A tyrosine on a helical face of FliS, a flagellar secretion chaperone from Burkholderiales, lies at the centre of the site considered here, with leucines beside it and charged residues around them. The binder is a 112-residue nanobody, numbered sequentially along its chain rather than by an antibody scheme. All structures and binding outcomes are computed, and none is measured at the bench.

Target sequence: MYGNTSPFASHGQRASTMYNRVGVETDVLQASPHRLVTLLLDGAFDAMTQGIGAIRAGNTEIKNRSLSRAVRILDEGLKAALDLEAGALANDLNDLYAYMCMRLTYANLHADAAAVEECTRLLQPIREAWAGIAPAITEQRAAA

Starting binder sequence: EVQLVESGGGLVQAGGSLRLSCVASGITVGKVTMAWYRQPPGNERDWVATILKRLTFYADSVKGRFTVSRDNAKNTLYLQMNSLEPEDTATYYCWDSKNMIWGQGTLVTVSS

Predicted structure:
């Protein structure tokens, strides 16, 4: 469980800059900070999934683009958006994202689908936990 | 020099258990992200489990049956494998993320 703060407690300006830097669509400038992180998590999963498919199909061009995009989202998006003063969870996520970047770079070099699959499973619990926060927000709005 | 030595493999009947060991030298197991991979005969290498600090992660096919752990006093990474199935038959490798090296592997054969 998170402590009292979100590991992505940065305000919308920093999140929007992060989106532009990693090339994710930014026409959602009014999106909540929660939604911006959701888009990054989804983008990373999509890129890794494309990378696995490309490796297995022997498509080097798509492999390079997909895995490079995954690394960019993790490093310049998710990792860069962390507030390391928010607590132990933010620091654990920082280390996790750094590890994933290294693994995906390795997977790209060696066409190693298993390393990419590892990374999808490392990210899955983070994505699930983030989605769980959204139901609480939705219930608050409905109860009004 | 960094070395990883896997052991504990063998022949076991379905439903049985084995514990694999990976004894490390040249690194401190507790301070390095480590993983278990396996390569079934004639197939691609599959990811099994990763331990990063206090966090553990598992492939869907082994979740609930396998547990990765370490013993810092022995500088050893473990993989406890319960409820083994024939599809778990593979050579199991430990992997060290710091030096990007593999051990020699230990063969696990699960019979019907």

In the starting model, the target's Tyr99 is surrounded by binder residues Thr33 (CDR1), Thr50 and Leu52 (CDR2), and Trp95 and Ser97 (CDR3). Elsewhere in CDR2, Phe57 covers target Leu96, Leu122 and Pro125, while Lys53 and Arg54 pair with target aspartates. In the framework, Tyr37 hydrogen-bonds to target Arg103 and Glu118, and Trp47 rests on target Glu118 and Arg121. Each round edits the incumbent, the best design so far.

In round 1, predicted binding after Thr33Leu moves sharply downward from the start. The CDR1 threonine lies against target Tyr99, whereas the leucine variant cannot be placed reliably on FliS. The longer, wholly nonpolar side chain may not fit beside the ring, and the starting design remains the incumbent.

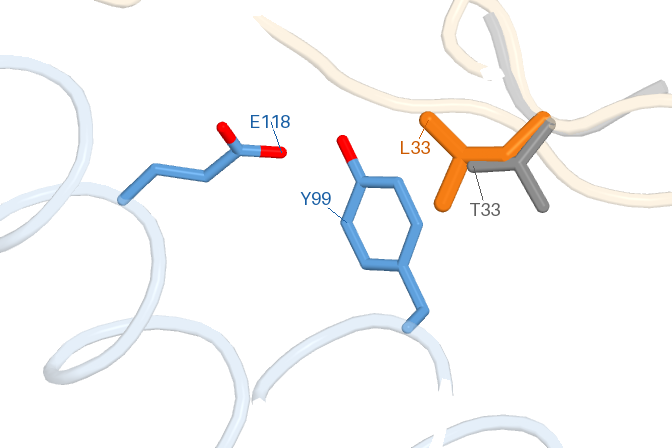
Thr33Leu is overlaid on the earlier pose near target Tyr99 and Glu118, with the old side chain gray, the new one orange and target residues blue. Only one of the repeated predictions is pictured each time, with dashes for its possible hydrogen bonds; some don't hold up in repeat predictions, and the text doesn't count them.

In round 2, swapping in Leu52Gly and Arg54Lys is expected to leave a much weaker binder. In the incumbent's CDR2, Leu52 touches target Asp95, Leu96 and Tyr99, and Arg54 forms a salt bridge with target Asp92. The variant has no dependable pose and is dropped. Lysine keeps the charge while glycine removes a whole hydrophobic side chain, so lost packing is a plausible cause, but the edits are not separated.

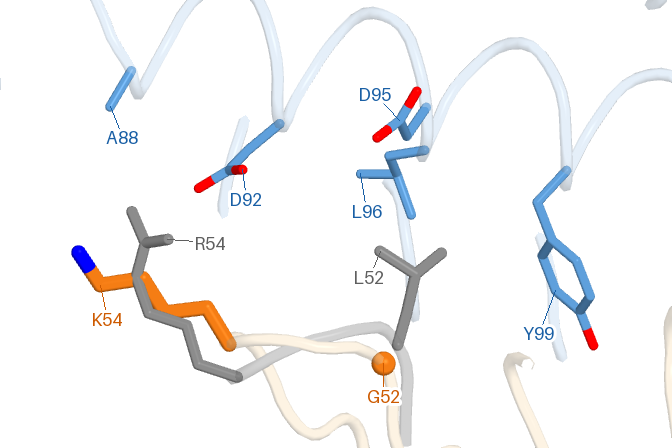
Leu52Gly and Arg54Lys are overlaid on the earlier pose near target Asp92, Asp95, Leu96 and Tyr99.

In round 3, the Val29Ile and Lys31Ser form of the binder is predicted to grip the target more tightly. Neither CDR1 position touches FliS consistently before or after, so the contacts do not explain the gain. Both edits are carried forward.

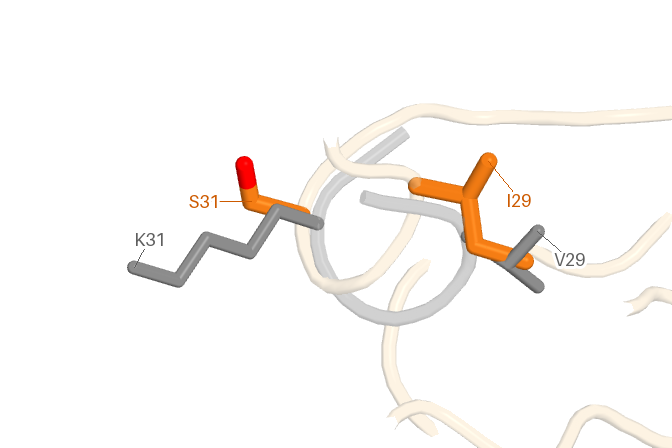
Val29Ile and Lys31Ser are shown with no target residue near enough to draw.

In round 4, modelled engagement by the Thr33Val and Phe57Tyr variant wanes. Binder Val33 still meets target Tyr99, though without threonine's hydroxyl. Binder Tyr57 brings a hydroxyl to a nonpolar patch, keeping target Leu96 and Leu122 but losing Pro125. Elsewhere, binder Leu52 and Trp95 lose target Tyr99, Trp95 gains target Tyr106, and binder Lys53 loses its salt bridge to target Asp92. Packing around the central tyrosine appears loosened, though neither edit alone can be blamed, and neither is kept.

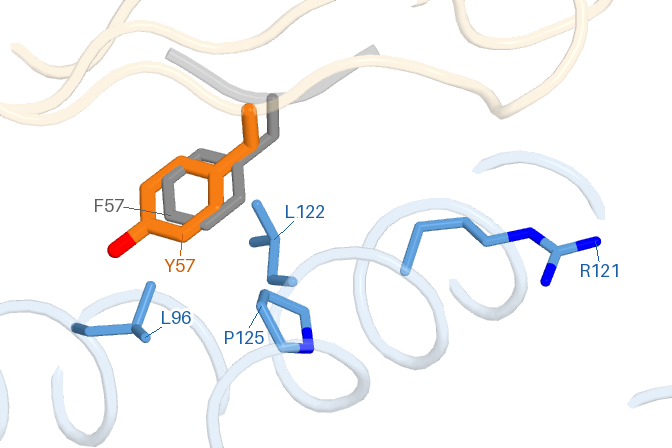
Phe57Tyr is shown with target Leu96, Arg121, Leu122 and Pro125.

In round 5, the pair Thr50Val and Ser97Arg is computed to be strongly unfavorable for binding. Binder Thr50 contacts target Tyr99 and Leu122 and hydrogen-bonds to Glu118, a bond that valine's similarly shaped side chain cannot make. Arginine, meanwhile, replaces a small CDR3 serine right against target Tyr99. Either change could account for the lack of a credible pose, and the incumbent stands.

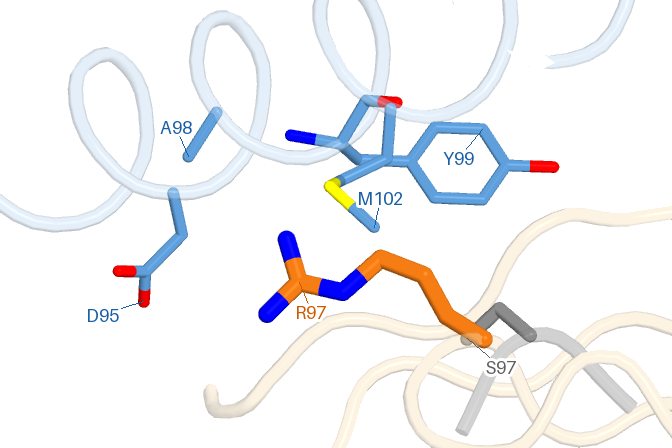
Ser97Arg is shown with target Asp95, Ala98, Tyr99 and Met102.

In round 6, what Ser97Arg does on its own is reduce predicted binding greatly. The arginine retains serine's contact with target Tyr99 and also reaches Met102, yet a long, charged side chain seems ill suited to this aromatic and nonpolar surface. The edit is thus damaging even without Thr50Val, whose own effect remains unknown, and it is discarded.

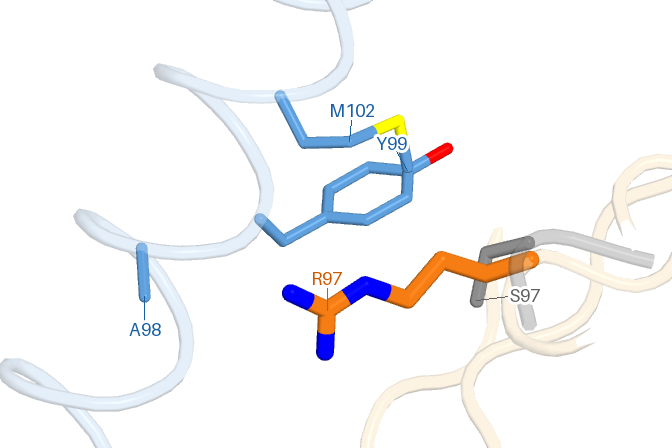
Ser97Arg is shown with target Ala98, Tyr99 and Met102.

In round 7, binding after Trp95Leu and Lys98Glu moves upward, according to the model. In CDR3, Trp95 lies against target Tyr99 and Arg103, whereas Leu95 only grazes Arg103. Binder Glu98 settles on target Met102, where the lysine has no lasting contact. Binder Ser97 gains a hydrogen bond to target Tyr99, while binder Met100 leaves target Met102 and binder Lys53 loses its salt bridge to target Asp92. A less bulky residue at binder position 95 may let the loop seat better, but the credit cannot be divided. Both edits join the incumbent.

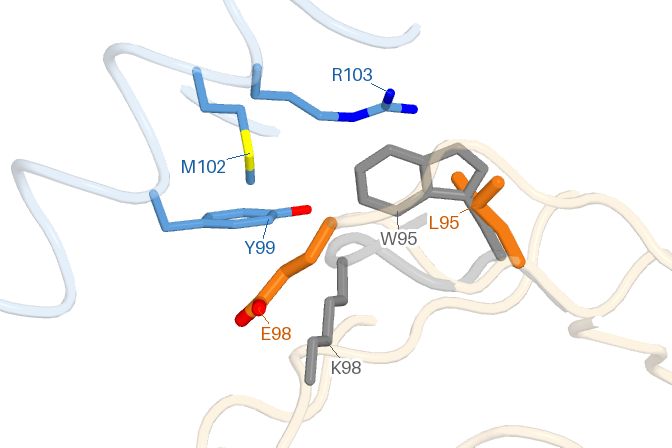
Trp95Leu and Lys98Glu are shown with target Tyr99, Met102 and Arg103.

In round 8, introducing Leu52Phe with the reversion Glu98Lys is predicted to give a far weaker binder. The first edit enlarges a CDR2 side chain beside target Leu96 and Tyr99, and the second reverses the charge of the CDR3 residue on target Met102. No trustworthy pose emerges to show which matters more, and both are set aside.

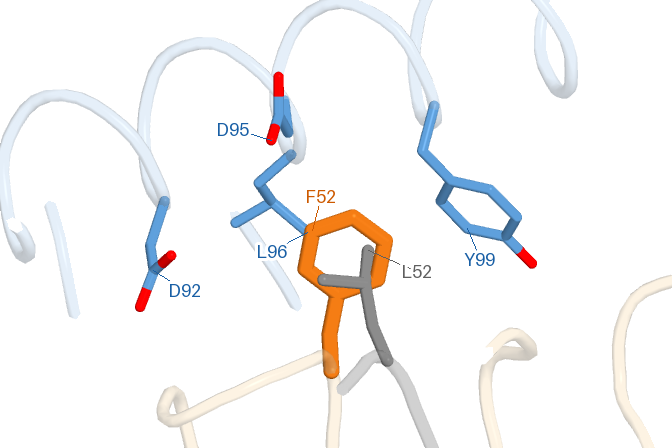
Leu52Phe is shown with target Asp92, Asp95, Leu96 and Tyr99.

In round 9, the Thr33Ser form holds the target more tightly in the model. Serine keeps the hydroxyl and the contact with target Tyr99 while shedding a methyl group. New packing appears between binder Tyr37 and target Glu118, binder Trp47 and target Leu122, and binder Arg54 and target Asp92, although binder Lys53 gives up its salt bridge to target Asp95. Taken with the leucine and valine variants, this suggests that a small polar residue here lets the surfaces fit more closely. The edit is retained.

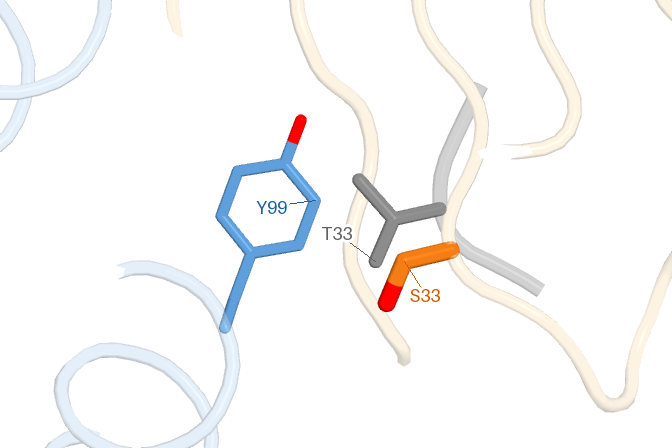
Thr33Ser is shown with target Tyr99.

In round 10, predicted engagement by the Leu95Ala variant falls steeply. The binder's leucine only brushes target Arg103, alanine makes no stable contact, and binder Tyr37 stops packing against target Glu118. The loss is large for so slight a contact, which suggests that leucine fills space and supports neighbouring binder side chains. The incumbent keeps Leu95.

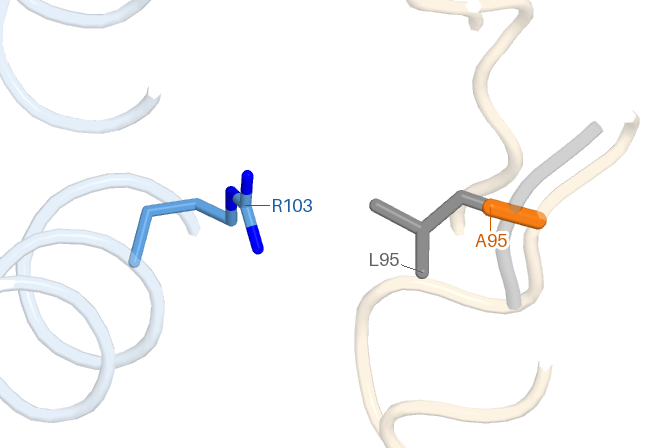
Leu95Ala is shown with target Arg103.

In round 11, Lys53His is predicted to be unfavorable for binding. The CDR2 lysine by now hardly reaches target Asp95, whereas histidine lies against it and forms a hydrogen bond. However, binder Arg54 loses its packing with target Asp92. Histidine is mostly uncharged, so it may suit this acidic edge less well despite the closer contact. The lysine stays.

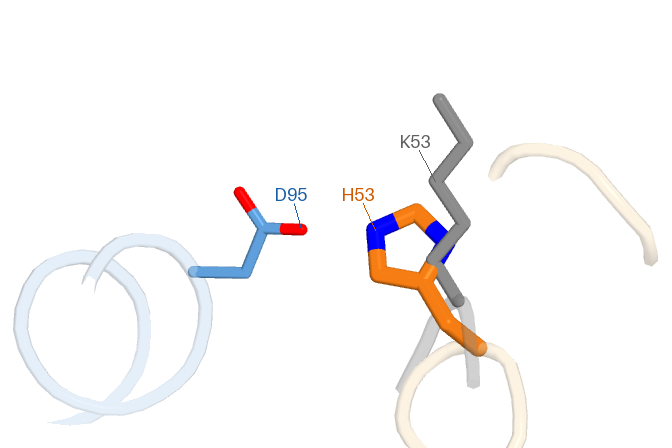
Lys53His is shown with target Asp95.

In round 12, Phe57Leu essentially leaves computed binding as it was. The smaller CDR2 side chain keeps target Leu122 but loses Leu96 and Pro125. In possible compensation, target Arg121 gains a salt bridge with binder Asp46 and a backbone hydrogen bond with binder Trp47, and binder Thr50 picks up target Leu122. With no clear gain, the incumbent is unchanged.

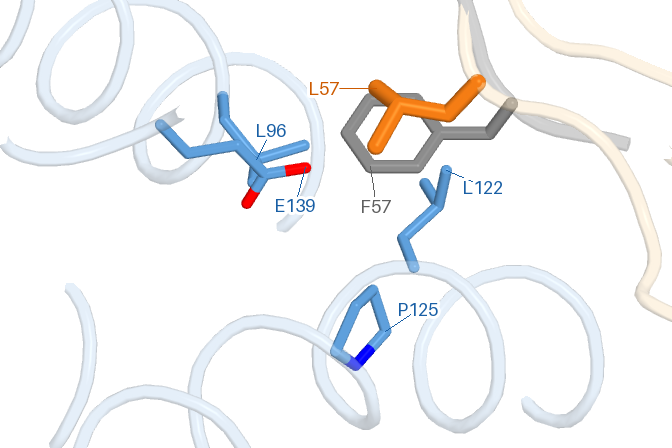
Phe57Leu is shown with target Leu96, Leu122, Pro125 and Glu139.

In round 13, modelled binding after Ser97Trp and Met100Trp moves far downward. In the incumbent's CDR3, Ser97 touches and hydrogen-bonds to target Tyr99, and Met100 now rests on target Tyr106. The variant finds no convincing placement and is dropped. It lacks the serine hydroxyl, and two indole rings probably crowd the target helix, although their separate effects are unknown.

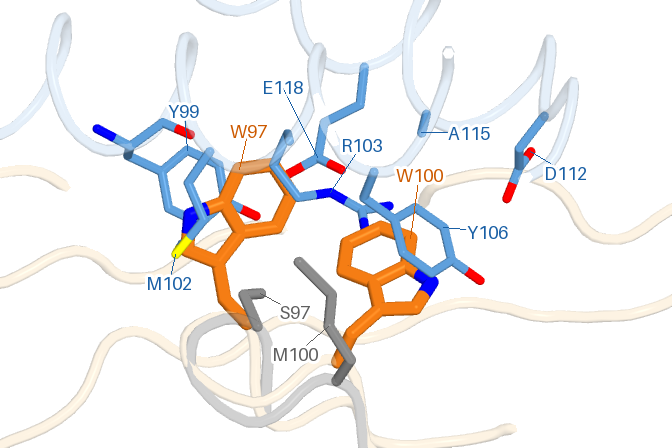
Ser97Trp and Met100Trp are overlaid on the earlier pose near target Tyr99, Met102, Arg103 and Tyr106.

In round 14, swapping in Leu52Phe alone is expected to weaken the binder greatly. Phenylalanine keeps leucine's contacts with target Leu96 and Tyr99 and adds Asp95, with which binder Lys53 regains packing and a salt bridge. However, packing is lost between binder Trp47 and target Leu122, binder Thr50 and target Tyr99, and binder Arg54 and target Asp92. The ring may act as a wedge, gaining contact locally while displacing other residues. Leucine is kept.

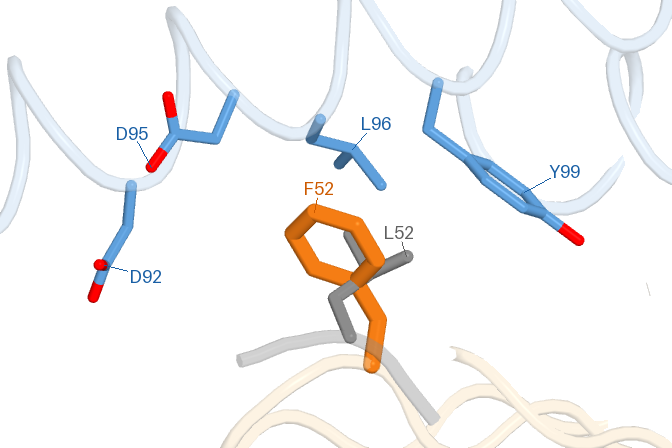
Leu52Phe is shown with target Asp92, Asp95, Leu96 and Tyr99.

In round 15, the Leu55Phe and Met100Pro form is predicted to grip less tightly. In the incumbent, CDR2 Leu55 touches target Asp92 and CDR3 Met100 touches target Tyr106. The variant sits differently: its Phe55 lies among target Asp75, Lys79, Asn94, Tyr97, Ala98 and Cys101, with a backbone hydrogen bond to Asp75, and its Pro100 meets target Leu109. The new ring or proline's backbone constraint could drive the shift, and neither edit is adopted.

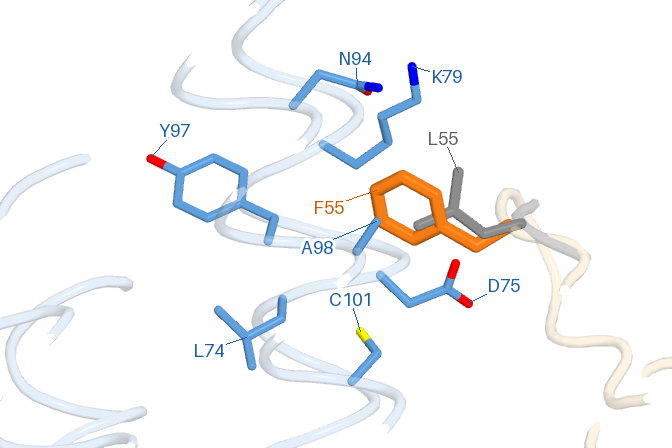
Leu55Phe is shown with the old binder overlaid on the new pose, near target Asp75, Lys79, Asn94, Tyr97, Ala98 and Cys101.

The best design overall is the one from round 9, carrying Val29Ile, Lys31Ser, Thr33Ser, Trp95Leu and Lys98Glu. It is predicted to bind far better than the start, and its interface is modelled with confidence.

Final binder sequence: EVQLVESGGGLVQAGGSLRLSCVASGITIGSVSMAWYRQPPGNERDWVATILKRLTFYADSVKGRFTVSRDNAKNTLYLQMNSLEPEDTATYYCLDSENMIWGQGTLVTVSS

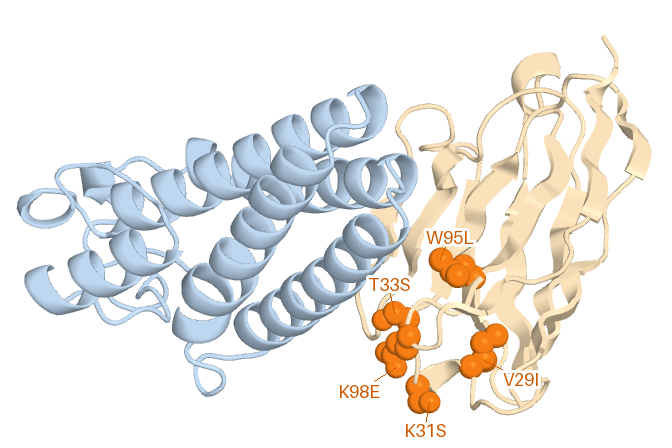
The whole final complex is shown with the target pale blue, the binder pale orange and side chains that differ from the start as orange spheres.

The predictions favor a binder that surrounds target Tyr99 with modest side chains: serines at binder positions 33 and 97, threonine at 50 and leucine at 52. Binder Tyr37 and Thr50 supply hydrogen bonds to target Glu118, and binder Trp47 covers target Arg121 and Leu122, although none of these three is tested alone. Positive residues at binder positions 53 and 54 appear to suit target Asp92 and Asp95, and either phenylalanine or leucine serves at binder position 57 over the nonpolar patch. In CDR3, the favored combination is Leu95 with Glu98 against target Met102 and Met100 against target Tyr106. Binder Ile29 and Ser31 help as a pair, without steady contact. The predictions argue against extra bulk at binder positions 33, 52 and 97, histidine at 53 and alanine at 95, and they show that a side chain can gain contacts while the interface as a whole gets worse.